The target is an antitoxin Xre-like helix-turn-helix domain-containing protein from Gammaproteobacteria.

Target sequence: MYNQDVTARRGIAQLALKGFFNMASRWQLTRPEAMTLLGLTATSTYANWKNGKTGTIPRDTLERISYLLNIDDSLRAYLPTDTAIIQRLRHPQTPHEKSTSFIERMLQGNVIDIYLVQQELLQHGEQARKQAG

Starting nanobody, numbered sequentially along the chain: QVQLVESGGGLVQPGGSLRLSCAASGFIRPNYSDNWVRQPPGKGLEWVSGISPRDDTTTYADSVEGRFTIIRDNDKKMVYLQMTSLKTEDTAVYYCARYDILPRFGKPDHEGQGTQVTVSS

In silico complex, binder last:
Amino acid sequence: MYNQDVTARRGIAQLALKGFFNMASRWQLTRPEAMTLLGLTATSTYANWKNGKTGTIPRDTLERISYLLNIDDSLRAYLPTDTAIIQRLRHPQTPHEKSTSFIERMLQGNVIDIYLVQQELLQHGEQARKQAG
Amino acid sequence: QVQLVESGGGLVQPGGSLRLSCAASGFIRPNYSDNWVRQPPGKGLEWVSGISPRDDTTTYADSVEGRFTIIRDNDKKMVYLQMTSLKTEDTAVYYCARYDILPRFGKPDHEGQGTQVTVSS
């Protein structure tokens, strides 16, 4: 019997990765930024994944992508353009935590950094949808 | 409770076409995809195609790429699988399913009852 869950999981991981690269294009991420968000250090792996040549995609990578896609969704809830989303991501957050942008926080390189931004923006996005409604 | 209901299966000759439909309700979440999987006679499930919830990104199994197209209609809350150039090896029960991109133990979050496609002379 062929391994049914392996085939489905491969397809879904490839779909998630395509979604990440589409988002990365919309966010105008540089290659080093995109690699850091994926948790990659090898440029050859990054190139393979971008071209659809994927082996097993680590759960850590899928977790990062899941959080990043949630962040994008939350930003789209109240920002009408990619330009506005980019500005929101790159603008320094004042004044309590100093001049650190959302993208700078996520580029610390750990999964928890992305998760914490997701949690903050998920709450903002939910509030924006209620007010816009 | 979310239910997925497939329809549109039938008997078709090789080279023919069919369009499968899946009534898909519930909220669209950024980390879930809508998918078609199939079970050929005497074989296990194999994944056929998926579509991203937000940006309509699609991907296909090698065996169907170029012949099948997954389509989502958000107004009608439907997901379709347009199948063309059908082959006898496409004979299977086809299911629509929702999968989280984070792997969880067990099956997809939601799966329908299936629709039979038979490709035979």

All structures and binding outcomes here are computational predictions, and none has been measured.

## Mutant 1: Gly50Phe

In the starting nanobody, our first reference, Gly50 only grazes target Leu15. Gly50Phe is strongly disfavored by the calculation. The mutant cannot be placed reliably on the target, probably because there is no room for a ring this close to the helix. Glycine stays.

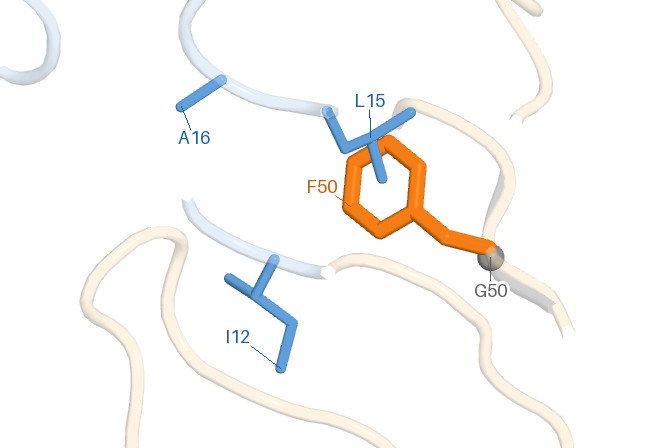
Gly50Phe laid onto the reference pose near target Ile12, Leu15 and Ala16, with the old residue gray, the new one orange and target residues blue. Here and below, any dashes link polar atoms that lie close in one sampled model; some don't hold up in repeat predictions, and the text doesn't count them.

## Mutant 2: Asp100His

Binder Asp100 makes marginal contact with target Ile12. Asp100His is predicted to be advantageous and becomes the reference. His100 forms a backbone hydrogen bond to target Arg9, and binder Asn31 now meets target Ser66, although binder Pro103 loses its backbone hydrogen bond to target Arg59. The benefit may come from the loop settling differently.

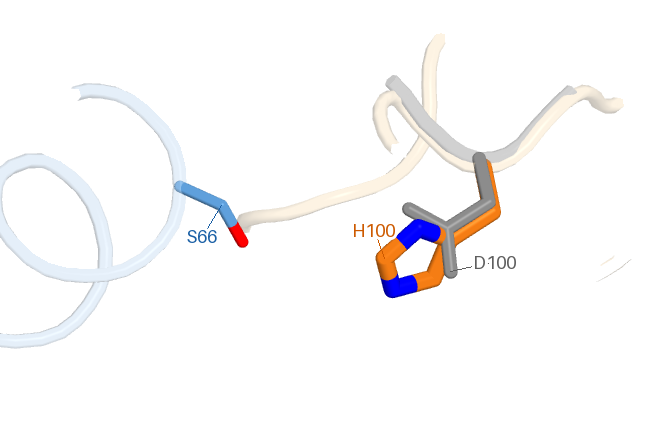
Asp100His, shown with target Ser66.

## Mutant 3: Arg104Gln

Arg104Gln replaces a binder residue that forms a salt bridge with target Glu63. The predicted effect is neutral, so the reference stands. Gln104 hydrogen-bonds to target Arg59 instead, and one polar contact plausibly compensates for the other.

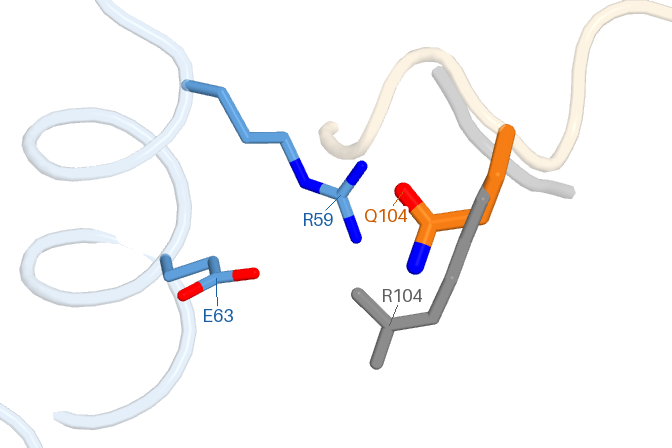
Arg104Gln with target Arg59 and Glu63.

## Mutant 4: Arg54Thr

Binder Arg54 rests against target Leu69. Arg54Thr is predicted to be tolerated, but offers no gain and is not kept. Threonine makes no consistent target contact, which suggests that the arginine's packing contributes little.

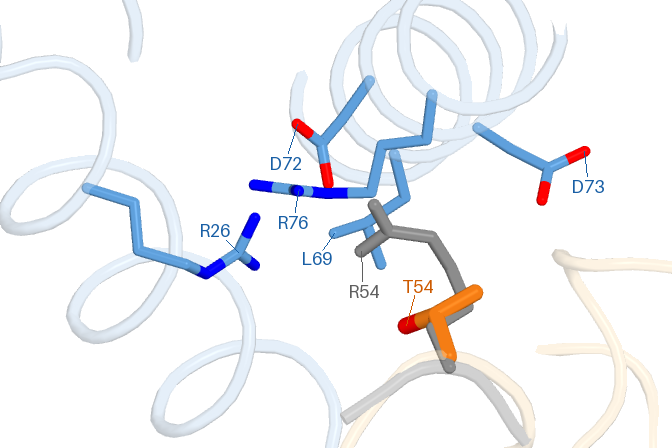
Arg54Thr with target Arg26, Leu69, Asp72, Asp73 and Arg76.

## Mutant 5: Leu102Phe

Leu102Phe enlarges a binder side chain lying against target Leu62, Glu63 and Ser66. The predicted effect is negative. Phe102 keeps the first two contacts but loses Ser66, so the rigid ring may fit this helix less well. New contacts from binder Trp47 to target Asp5 and binder Ile101 to target Ile65 do not compensate.

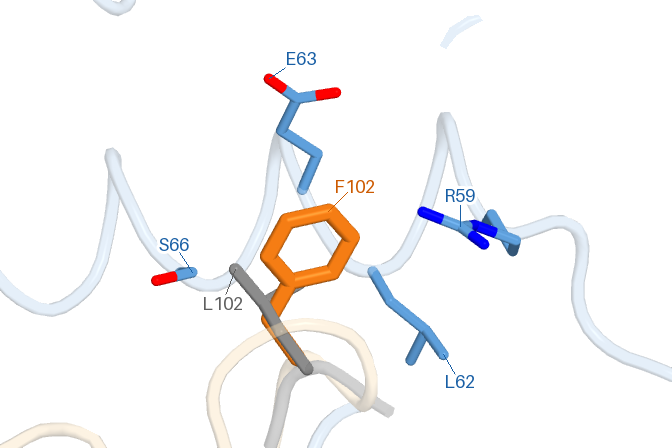
Leu102Phe with target Arg59, Leu62, Glu63 and Ser66.

## Mutant 6: Leu102His

Leu102His puts a polar ring in place of the leucine touching target Leu62, Glu63 and Ser66. The calculation finds little difference, and leucine stays. His102 retains only Glu63, but binder Thr59 gains target Lys18 and binder Pro103 gains target Arg59, perhaps offsetting the loss.

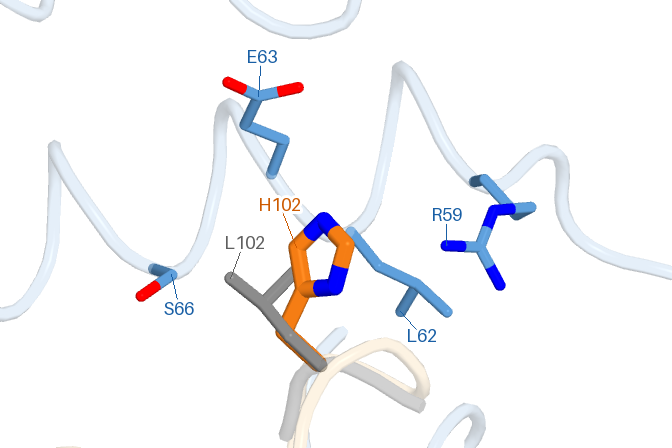
Leu102His with target Arg59, Leu62, Glu63 and Ser66.

## Mutant 7: Arg54Asn

Arg54Asn shortens the binder side chain that contacts target Leu69 and removes its charge. The mutation is predicted to be tolerated, leaving the reference unchanged. Asn54 only brushes Leu69. As with threonine, neither length nor positive charge seems necessary here.

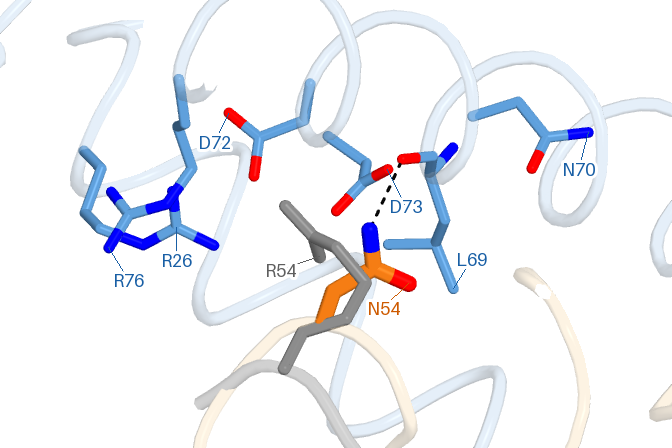
Arg54Asn with nearby target residues, including Leu69, Asn70 and Asp73.

## Mutant 8: Leu102Lys

Leu102Lys introduces a positive charge where the binder's leucine meets target Leu62, Glu63 and Ser66. This mutant is disfavored by the calculation. Lys102 gains a backbone hydrogen bond to target Arg9 and its neighbors add packing, but it loses Leu62. Histidine loses that contact without a net penalty, so the cost may lie in partly burying a flexible, charged side chain.

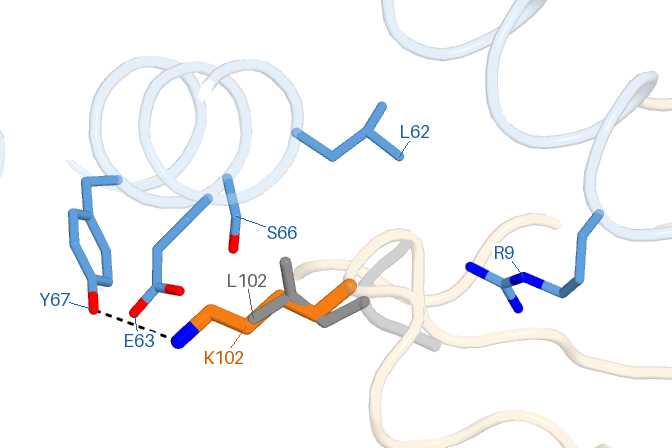
Leu102Lys with target Arg9, Leu62, Glu63, Ser66 and Tyr67.

## Mutant 9: Pro30His

Binder Pro30 sits against target Asp73. Pro30His is predicted to be damaging. Histidine keeps that contact and even adds a hydrogen bond to Asp73, so the contacts do not explain the result. Proline's restricted backbone may help shape this loop.

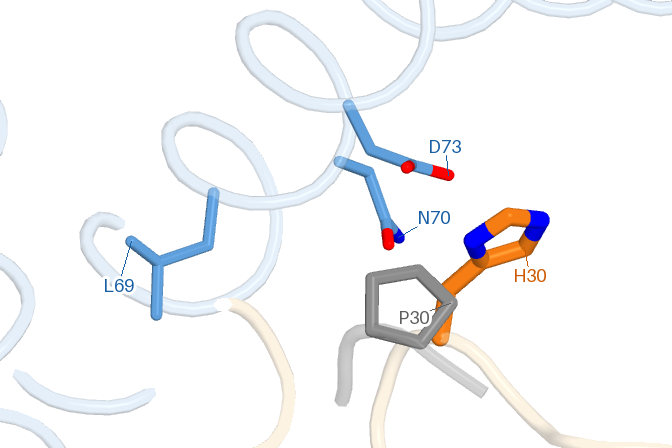
Pro30His with target Leu69, Asn70 and Asp73.

## Mutant 10: Pro103Thr

Pro103Thr replaces a binder proline that touches target Leu62. Its predicted effect is negative. Thr103 trades that contact for a backbone hydrogen bond to target Arg9. Elsewhere, binder Thr59 and Leu102 gain contacts, while binder Thr57 loses target Leu15. The proline's nonpolar contact or stiffness is probably worth more than these gains.

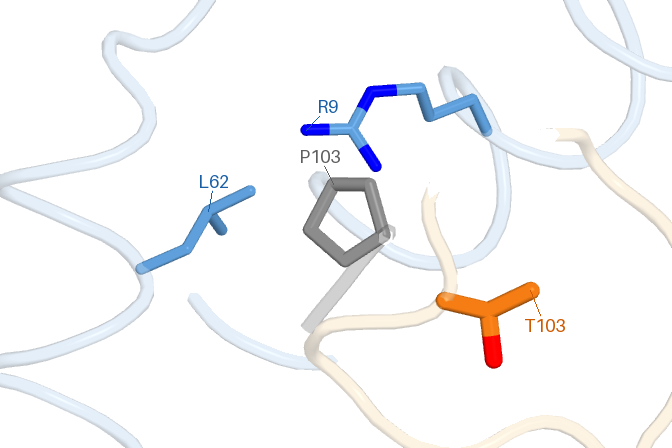
Pro103Thr with target Arg9 and Leu62.

## Mutant 11: Pro103Ile

Pro103Ile swaps the same proline beside target Leu62 for a larger nonpolar residue. The calculation disfavors it. Ile103 lies against target Arg9 instead of Leu62, and binder Thr59 gains target Lys18. With both polar and nonpolar replacements faring worse, proline's shape seems to matter.

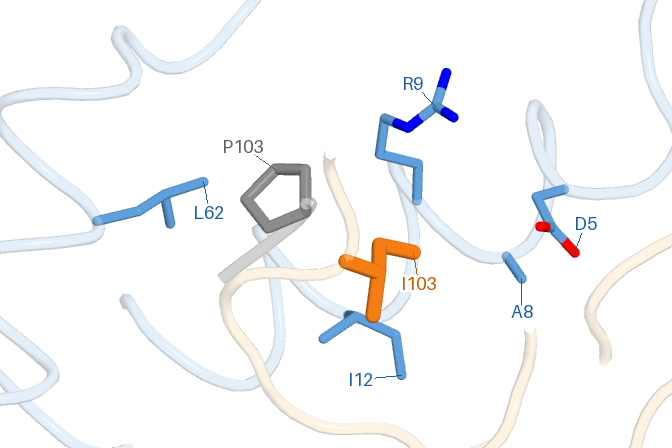
Pro103Ile with target Asp5, Ala8, Arg9, Ile12 and Leu62.

## Mutant 12: Gly50Phe with His100

Gly50Phe is now made in the His100 reference, where binder Gly50 still just skims target Leu15. It is predicted to be severely damaging. Again no reliable binding arrangement emerges, consistent with crowding that the mutation at position 100 does not relieve.

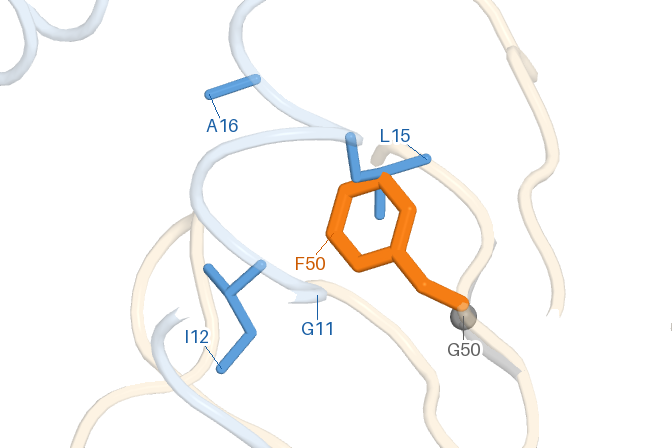
Gly50Phe laid onto the reference pose, with target Gly11, Ile12, Leu15 and Ala16.

## Mutant 13: Phe105Asp

Binder Phe105 has no persistent contact with the target. Phe105Asp is favored by the calculation and joins His100 in the reference. Asp105 has no lasting partner either, although binder Thr59 gains target Gln14 and Lys18. Local contacts offer no explanation, but replacing an unengaged aromatic ring with a readily solvated group may help the loop indirectly.

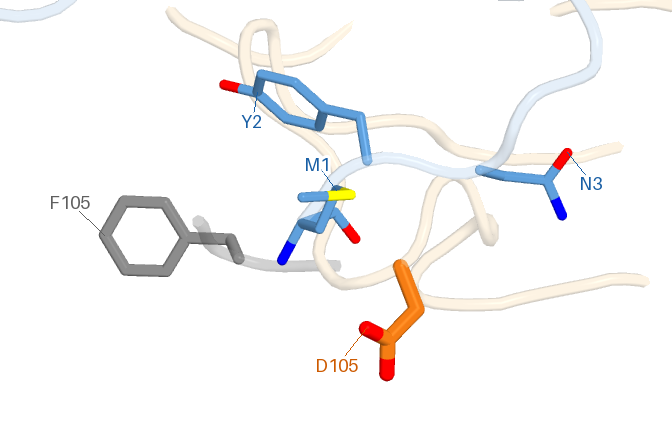
Phe105Asp, with the previous binder laid onto the new pose, and target Met1, Tyr2 and Asn3.

## Mutant 14: Ile51Asn

Binder Ile51 is only just within reach of target Leu15. The predicted effect of Ile51Asn is negligible, and it is not carried forward. Asn51 makes the same glancing contact, while binder Arg54 picks up target Asp72. This side chain probably matters little to the interface.

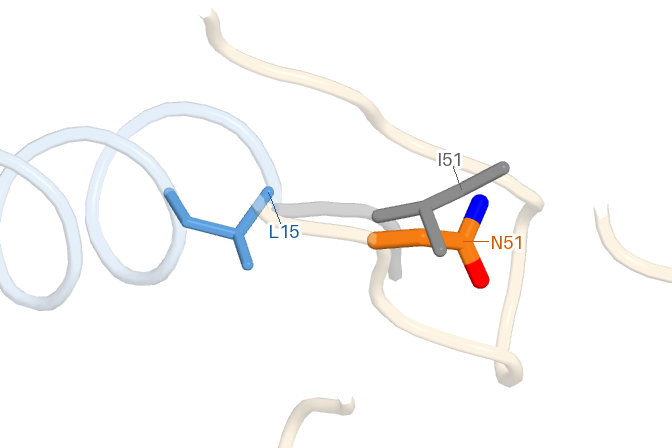
Ile51Asn with target Leu15.

## Mutant 15: Leu102Phe with Asp105

In the current reference, binder Leu102 contacts target Leu62 and Glu63. Here Leu102Phe is strongly disfavored by the calculation. The ring keeps both partners and binder Asn31 gains a hydrogen bond to target Asn70, but binder Ile101 loses target Leu62. The extra bulk may disturb its neighbor's packing.

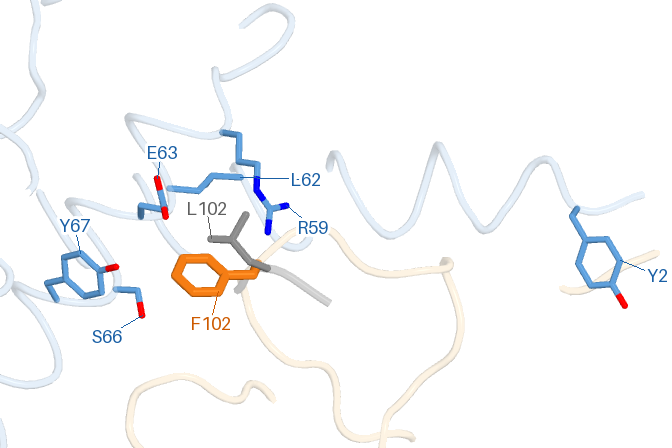
Leu102Phe with target Tyr2, Arg59, Leu62, Glu63, Ser66 and Tyr67.

## Mutant 16: Pro30Tyr

Binder Pro30 now touches both target Leu69 and Asp73. For Pro30Tyr, the predicted effect is strongly negative. Tyr30 keeps only Asp73. Despite some gains elsewhere, binder Thr57 loses target Leu15 and Asn22, and binder Thr59 loses target Gln14. Replacing proline with a large ring may reshape the loop and shift the whole binder.

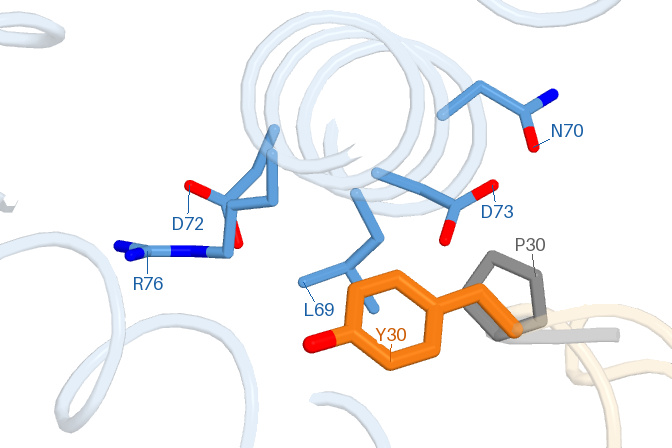
Pro30Tyr with target Leu69, Asn70, Asp72, Asp73 and Arg76.

## Mutant 17: Thr57Asp

Binder Thr57 lies against target Leu15 and Lys18 and hydrogen-bonds to target Asn22. Thr57Asp is predicted to be advantageous and is kept. Asp57 retains Lys18 and Asn22, and binder Asp55 gains a salt bridge with target Arg26, while binder Thr59 loses target Gln14 and Lys18. Negative charge likely suits this basic patch, although Asp57 forms no salt bridge itself.

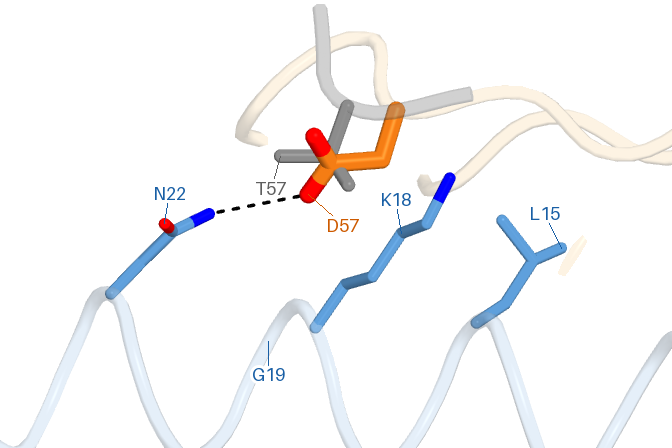
Thr57Asp with target Leu15, Lys18, Gly19 and Asn22.

## What this target wants

The best design is mutant 17, which combines Thr57Asp, Asp100His and Phe105Asp and is strongly favored over the start by the calculation.

Final sequence: QVQLVESGGGLVQPGGSLRLSCAASGFIRPNYSDNWVRQPPGKGLEWVSGISPRDDDTTYADSVEGRFTIIRDNDKKMVYLQMTSLKTEDTAVYYCARYHILPRDGKPDHEGQGTQVTVSS

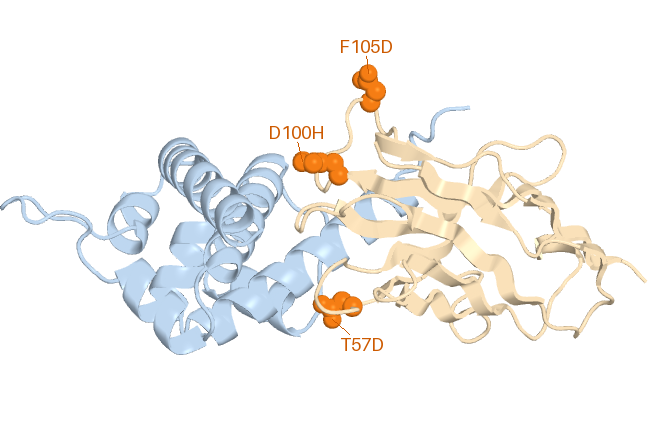
The whole final complex, with the target pale blue, the binder pale orange and side chains that differ from the start as orange spheres.

The predictions favor nonpolar packing against the target's helices. Binder Trp47 covers target Thr7, Ala8 and Gly11, binder Tyr99 meets target Ile12, and binder Ile101 spans target Ala16, Leu62 and Ser66. These binder positions are never varied, so their importance is inferred from contacts alone. Beside them, position 102 favors leucine, tolerates histidine and fares worse with phenylalanine or lysine.

Near target Lys18, Asn22 and Arg26, the favored binder surface is acidic and able to accept hydrogen bonds, with Asp55 and Asp57. Binder His100 and Asp105 are also preferred, perhaps through effects on their loop. Positions 51, 54 and 104 accept the polar replacements tried.

The predictions argue against bulk at binder Gly50 and against replacing Pro30 or Pro103. At both prolines a replacement adds a hydrogen bond and still fares worse, so the calculation appears to favor preserving loop shape and close fit over collecting extra contacts.